# Mutations in a nanobody against Enhancer of rudimentary homolog

Target, Enhancer of rudimentary homolog: MAQRHTIILIQPTTNRATRTFMDYESVPAAMDGICGQFEKRLKEANPNLRNITYDVSDLYKYIEALTDLSALVFDPAILAYAPFDRSWIKQQAFQRLKRLAKN

Starting nanobody, numbered sequentially: ELQLVESGGGLVQAGGSLTVSCAASGRTISNMVVGWSRQAPGKERELVAGILLRDYIIYADTVKGRFTISRDNAKNTLYLQMNSLKPEDTAMYYCAAQEVDDWVNLKLYWGQGTQVTVSG

Modelled complex:
Amino acid sequence: MAQRHTIILIQPTTNRATRTFMDYESVPAAMDGICGQFEKRLKEANPNLRNITYDVSDLYKYIEALTDLSALVFDPAILAYAPFDRSWIKQQAFQRLKRLAKN
Amino acid sequence: ELQLVESGGGLVQAGGSLTVSCAASGRTISNMVVGWSRQAPGKERELVAGILLRDYIIYADTVKGRFTISRDNAKNTLYLQMNSLKPEDTAMYYCAAQEVDDWVNLKLYWGQGTQVTVSG
Repeated sequence: MAQRHTIILIQPTTNRATRTFMDYESVPAAMDGICGQFEKRLKEANPNLRNITYDVSDLYKYIEALTDLSALVFDPAILAYAPFDRSWIKQQAFQRLKRLAKN
Repeated sequence: ELQLVESGGGLVQAGGSLTVSCAASGRTISNMVVGWSRQAPGKERELVAGILLRDYIIYADTVKGRFTISRDNAKNTLYLQMNSLKPEDTAMYYCAAQEVDDWVNLKLYWGQGTQVTVSG
């Protein structure tokens, strides 16, 4: 099983007290987690909607509005975590959403 | 400043057991990502085992069930217990530690290695 342990650093607002870490067993699981956080905010902003739909541009706007978003992904080839920025995260989230839409 | 020194390697018969150790000095490794890799002649270095962030432990598929990684914070030492050794386990075993302070300084340290040779 080619899982790469993934840590997400997120700070939604300029208030440093909102800074937190989340860990996941894989990159796809981390992307599901980020998308889940976005979907939760959509439900809170639109409580009267039974089903929430969005496109990737809506997700990107959410990601760009975060004060900080980055990832550490364990790479067994170098026996170390490698850092990735929000641009990389956007690409991974897009690929995850595209894969889920095909199923 | 952090120095990693492996020891405990040697010659052992197939089916035998061996423990290799990695003594750390200069800094504590209790809050670092630590692990073992190995490199056989003519092959690429490969992961053996690691203790990652949030104490997430990983093993290479080829060693699962036979090898156990552990860390003794009081001795500032990382261990690899190797059981049911096979000739395919023959390699130079390296200790590694990654500093993850502030997520900006991700410096990686390596030891010099200790040779494990499995005969038979």

All structures and binding outcomes described here were computed, not measured.

## Design 1: W103V

W103V, in the binder's CDR3, weakened the modelled interaction. Tryptophan had spread across target strand residues I7, I8, L9, F21 and L72, whereas valine reached only L9 and P83. It was probably too small to cover this hydrophobic surface. The starting nanobody remained the incumbent.

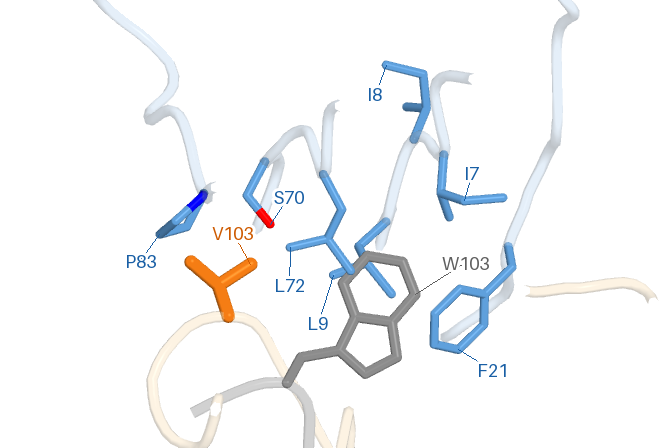
W103V near target I7, L9, F21 and L72, with the old side chain gray, the new one orange and target residues blue. The close-ups each come from a single predicted structure, whose polar contacts are dashed; the discussion ignores those that don't recur across predictions.

## Design 2: L52K and R54A

With L52K and R54A in CDR2, predicted affinity was far lower. Binder L52 had rested against target H5, F74 and Y81, and binder R54 had formed a salt bridge with target D23. The variant could not be placed reliably, so either loss may have mattered.

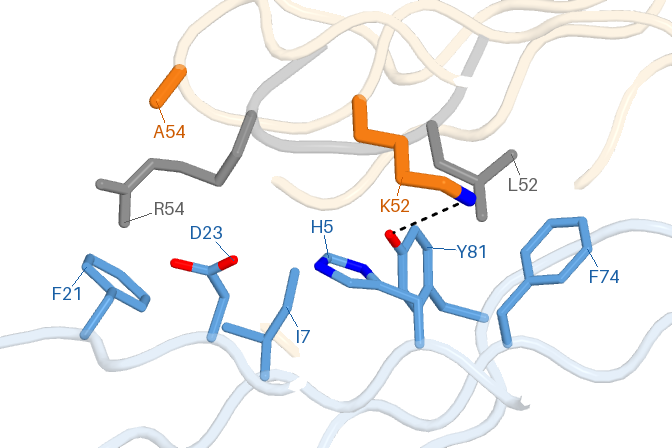
L52K and R54A beside target H5, D23, F74 and Y81.

## Design 3: L108M

The CDR3 mutation L108M was predicted to be neutral. Leucine and methionine both lay against target A80, apparently offering equivalent nonpolar contact. The incumbent kept leucine.

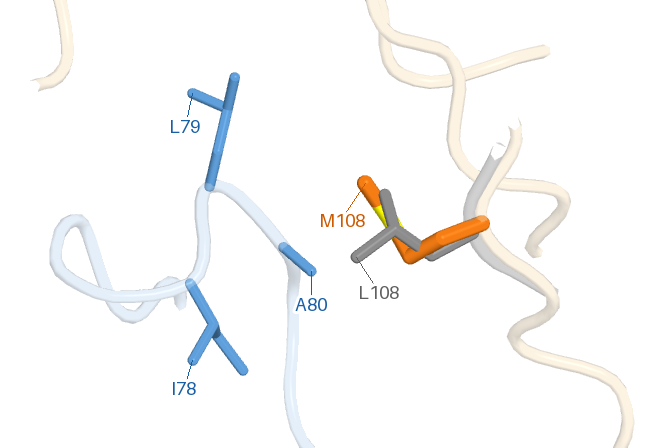
L108M beside target I78, L79 and A80.

## Design 4: L53K and A96I

Combining L53K in CDR2 with A96I in CDR3 was expected to hurt badly. Leucine had contacted target I7 and Y81, with a backbone hydrogen bond to the latter, while alanine had met target L79. No dependable complex emerged. Charge on a nonpolar patch and crowding at binder position 96 were both plausible causes.

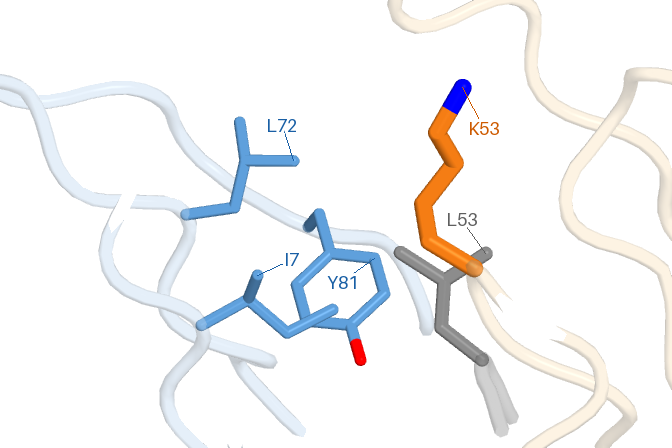
L53K with target I7, L72 and Y81.

## Design 5: Y56K and V104H

The modelled interaction became stronger with Y56K in CDR2 and V104H in CDR3. Lysine preserved tyrosine's contact with target H5 and added a salt bridge to E25, in a target loop. Binder position 104 made no consistent contact before or after. The charge pair was the likelier explanation, though it was not isolated. Both mutations entered the incumbent.

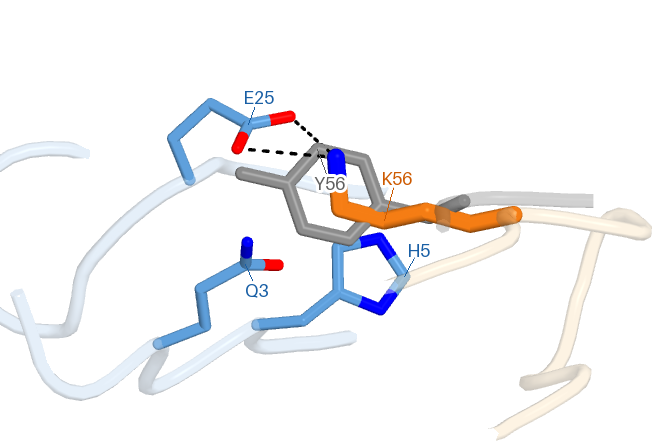
Y56K with target Q3, H5 and E25.

## Design 6: G35E

G35E, in CDR1, was predicted to be deleterious. Glycine had grazed target L79, and glutamate only brushed F74, L79 and A80. Binder R54 and W103 gained contacts with target F21, but binder A96 lost target L79 and binder W103 lost target I7. A larger, charged residue may have displaced its neighbors on this nonpolar surface.

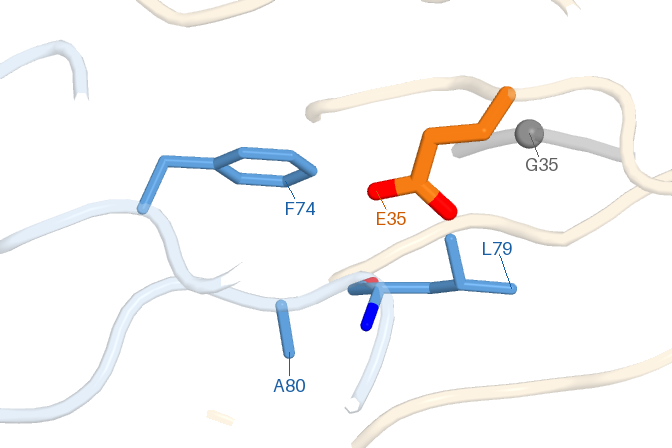
G35E near target F74, L79 and A80.

## Design 7: A96M

Predicted affinity fell with A96M in CDR3. Methionine contacted target L79 as alanine had, while binder W103 lost target I7. The extra bulk found no new partner and may have shifted the loop.

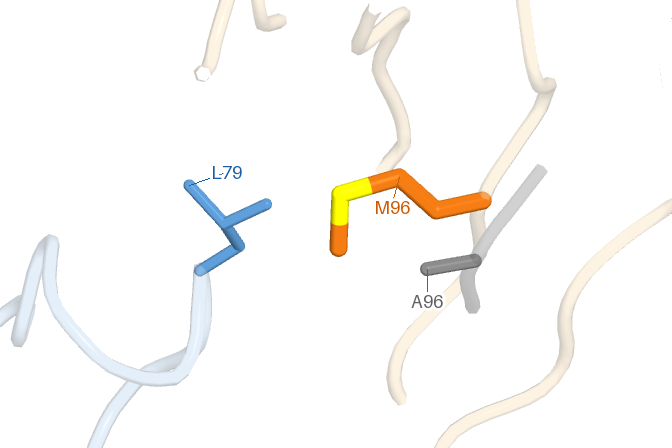
A96M beside target L79.

## Design 8: R54T

The CDR2 mutation R54T was inferior by the score. Threonine still touched target F21 and D23 but lacked arginine's salt bridge, and the backbone hydrogen bond from binder L53 to target Y81 disappeared. The short side chain seemingly offered nothing in compensation.

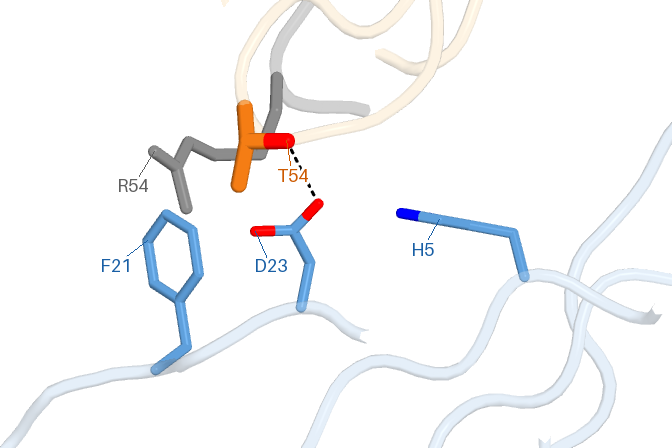
R54T with target H5, F21 and D23.

## Design 9: K56N

K56N, also in CDR2, was expected to hurt. Asparagine hydrogen-bonded to target H5 but gave up the salt bridge with E25. Binder R54 gained a hydrogen bond to the backbone of target F21, while binder W103 lost target I7. The result suggested that lysine's reach and charge were useful here.

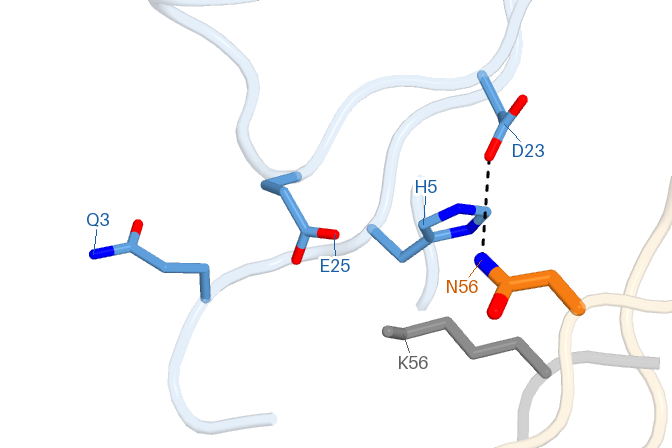
K56N near target H5, D23 and E25.

## Design 10: L53N and R54F

Together, the CDR2 mutations L53N and R54F lowered predicted affinity. Asparagine retained target I7 but lost both the packing and the backbone hydrogen bond with Y81. Phenylalanine lay against target I7, F21 and D23, without arginine's salt bridge. This design alone could not separate the two effects.

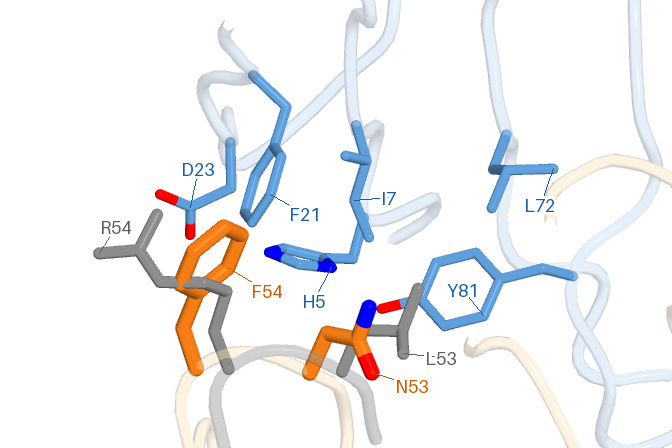
L53N and R54F with target I7, F21, D23 and Y81.

## Design 11: L53N and W103S

Pairing L53N with W103S was predicted to be strongly deleterious. In the incumbent, leucine had contacted target I7 and Y81, and tryptophan had covered target I7, I8, L9, A71 and L72. The variant had no trustworthy binding geometry, perhaps because both CDR2 and CDR3 had traded a hydrophobic anchor for a polar residue.

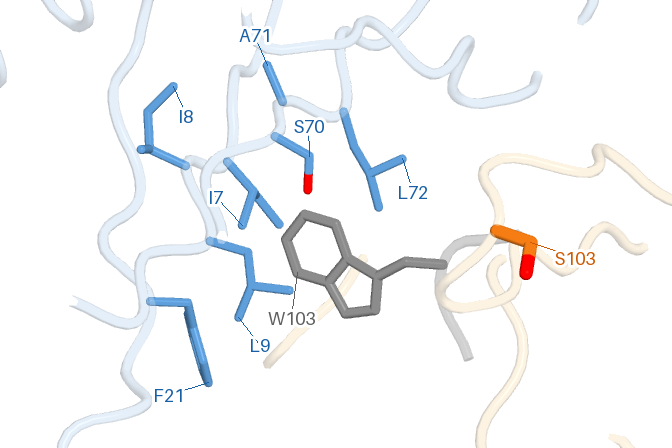
W103S laid onto the earlier design's pose, near target I7, L9, A71 and L72.

## Design 12: R54F and V100T

R54F in CDR2 with V100T in CDR3 raised predicted affinity. Phenylalanine gave up the salt bridge but kept contact with target F21 and D23 and added I7 and M22. Threonine skimmed target L72 and Y81, where valine had made no lasting contact, and binder W103 gained target F21.

Broader nonpolar packing may have outweighed the lost charge pair, although threonine could have contributed. In hindsight, L53N looked the likelier liability in design 10. R54F and V100T were both carried forward.

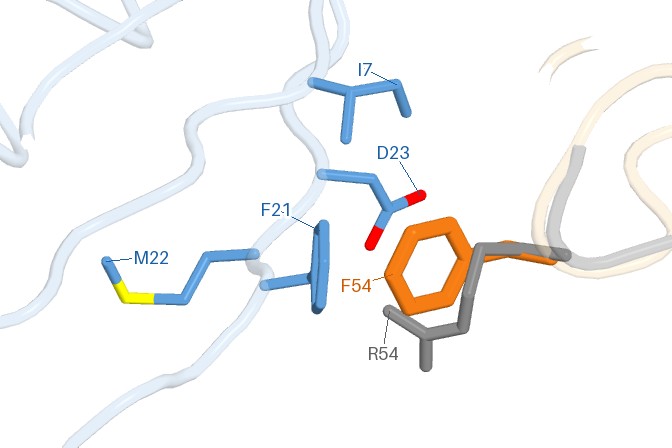
R54F with target I7, F21, M22 and D23.

## Design 13: L106P

The modelled interaction became much weaker with L106P in CDR3. Leucine had spanned target L72, A82 and P83, of which proline kept only P83. Binder H104 gained a hydrogen bond to target D68, but binder L52, F54 and W103 lost target H5, M22 and S70, respectively. Proline's constrained backbone may have reshaped the loop and shifted the whole binder.

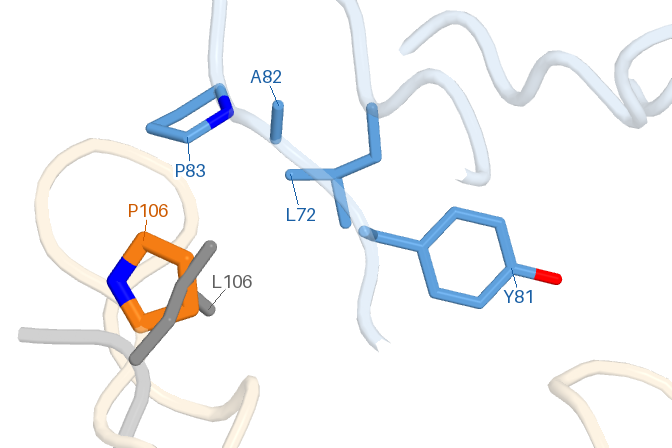
L106P near target L72, A82 and P83.

## Design 14: L108S

L108S, in CDR3, was predicted to be beneficial and joined the incumbent. Leucine had pressed against target A80, which serine scarcely reached. The contacts did not explain the gain, but they suggested that a large hydrophobic residue was unnecessary here.

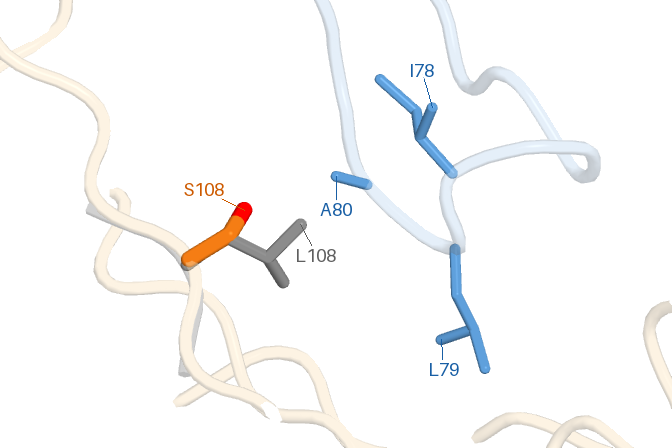
L108S beside target I78, L79 and A80.

## Design 15: F54R and H104V

Restoring two starting residues through F54R and H104V was expected to hurt. Arginine recovered the salt bridge to target D23 but lost I7 and M22, while binder position 104 still had no steady partner. Binder W103 also lost target S70 and A71, and binder L106 lost target A82. This fitted a preference for phenylalanine, though an indirect effect of histidine remained possible.

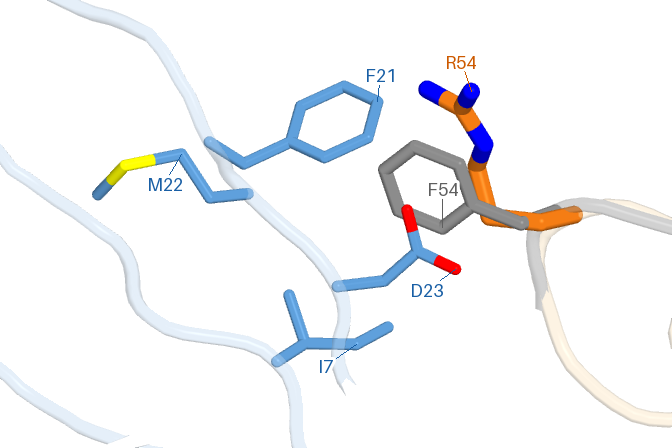
F54R with target I7, F21, M22 and D23.

## Design 16: G35L and L52M

The design with G35L in CDR1 and L52M in CDR2 was far inferior by the score. The new leucine reached target F74 and L79, while methionine kept target F74 and Y81 but lost H5. Binder R45 gained target L79, yet binder L47, I58 and A96 lost target P76, F74 and L79, respectively. Bulk replacing glycine may have pushed existing contacts apart, but neither mutation was tested alone.

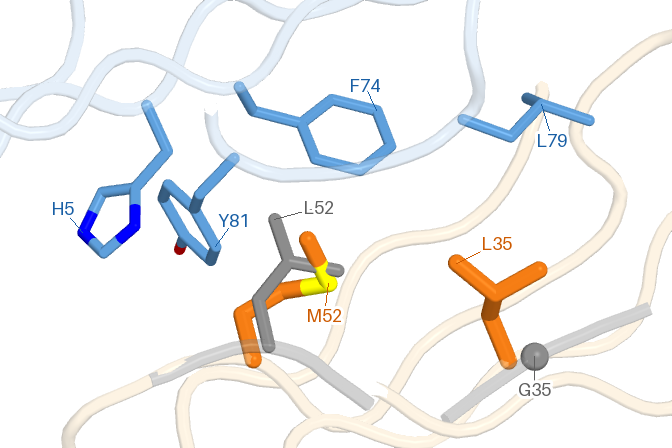
G35L and L52M near target H5, F74, L79 and Y81.

## Design 17: L53V and T100V

Predicted affinity was lower with L53V in CDR2 and T100V in CDR3. Both positions kept their contacts, including the backbone hydrogen bond to target Y81. However, binder F54 lost target I7 and M22, and binder W103 lost target S70. The cost seemed indirect and could not be assigned to either mutation.

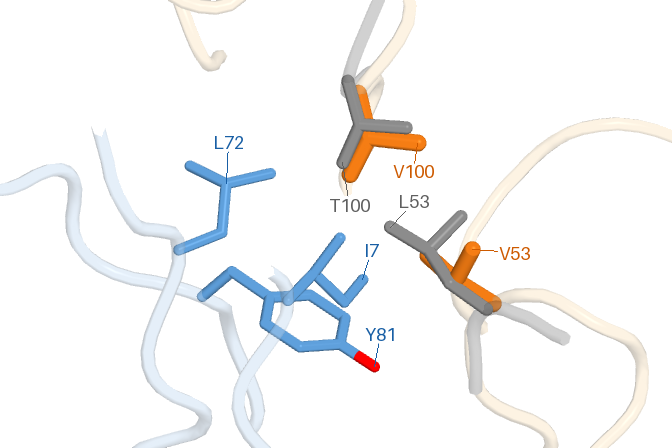
L53V and T100V with target I7, L72 and Y81.

## Design 18: G35L and W103Y

G35L combined with W103Y was expected to hurt severely. Glycine had sat at the edge of target L79, and tryptophan had covered target I7, L9, F21, S70, A71 and L72. No reliable placement was found for the variant. Because G35L had also appeared in design 16, tyrosine's smaller ring could not be singled out.

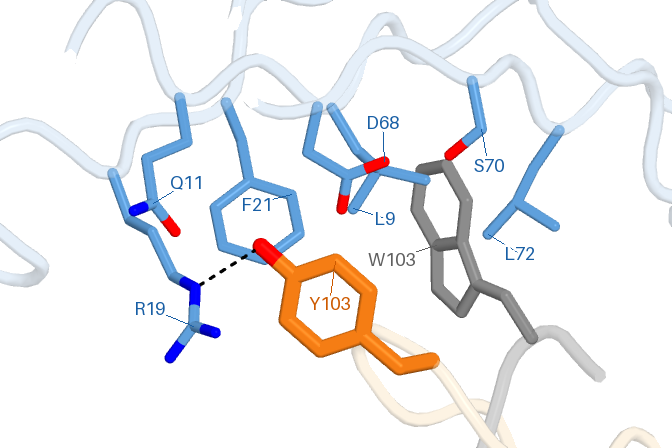
W103Y near target L9, F21, S70 and L72.

## Design 19: W103V

Repeated on the current incumbent, W103V again weakened the modelled interaction. Valine retained only target L9 and L72 from tryptophan's footprint. Binder F54 also lost target M22, and binder L106 lost target A82. The broad indole ring apparently still mattered despite the mutations gathered elsewhere.

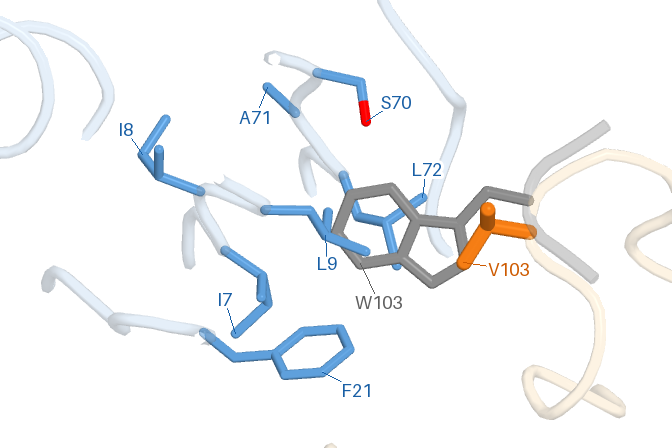
W103V with target I7, L9, F21, S70, A71 and L72.

## R54F, Y56K, V100T, V104H and L108S together

Design 14 was the best overall, with far higher predicted affinity than the starting nanobody.

Final sequence: ELQLVESGGGLVQAGGSLTVSCAASGRTISNMVVGWSRQAPGKERELVAGILLFDKIIYADTVKGRFTISRDNAKNTLYLQMNSLKPEDTAMYYCAAQETDDWHNLKSYWGQGTQVTVSG

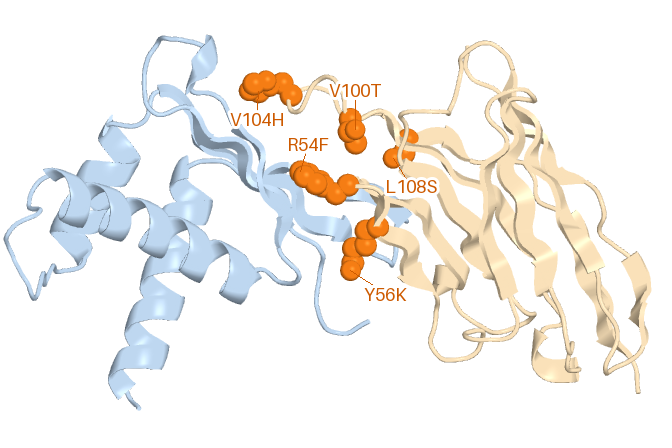
The final complex, with the target pale blue, the binder pale orange and side chains that differ from the start as orange spheres.

The predictions favored broad hydrophobic coverage of the target's strands. Binder W103 covered the patch around target I7, L9, F21 and L72, and binder L106 extended it to target A82 and P83. Binder L52 and L53 flanked target Y81, which was also hydrogen-bonded by binder Q98 and the L53 backbone. Binder L47, A96 and W110 surrounded target L79.

At binder position 54, an aromatic ring reaching target I7 and M22 appeared preferable to a salt bridge, though it was only tested alongside other mutations. Position 56 favored lysine facing target E25, and position 108 favored a small polar serine. The separate contributions of binder T100 and H104 remained unresolved.

The predictions disfavored shrinking binder W103, placing proline at 106 and adding bulk at 35 or 96, near target L79. Every design that replaced binder L52 or L53 also fared worse, always with a second mutation, so keeping both leucines was the better-supported choice.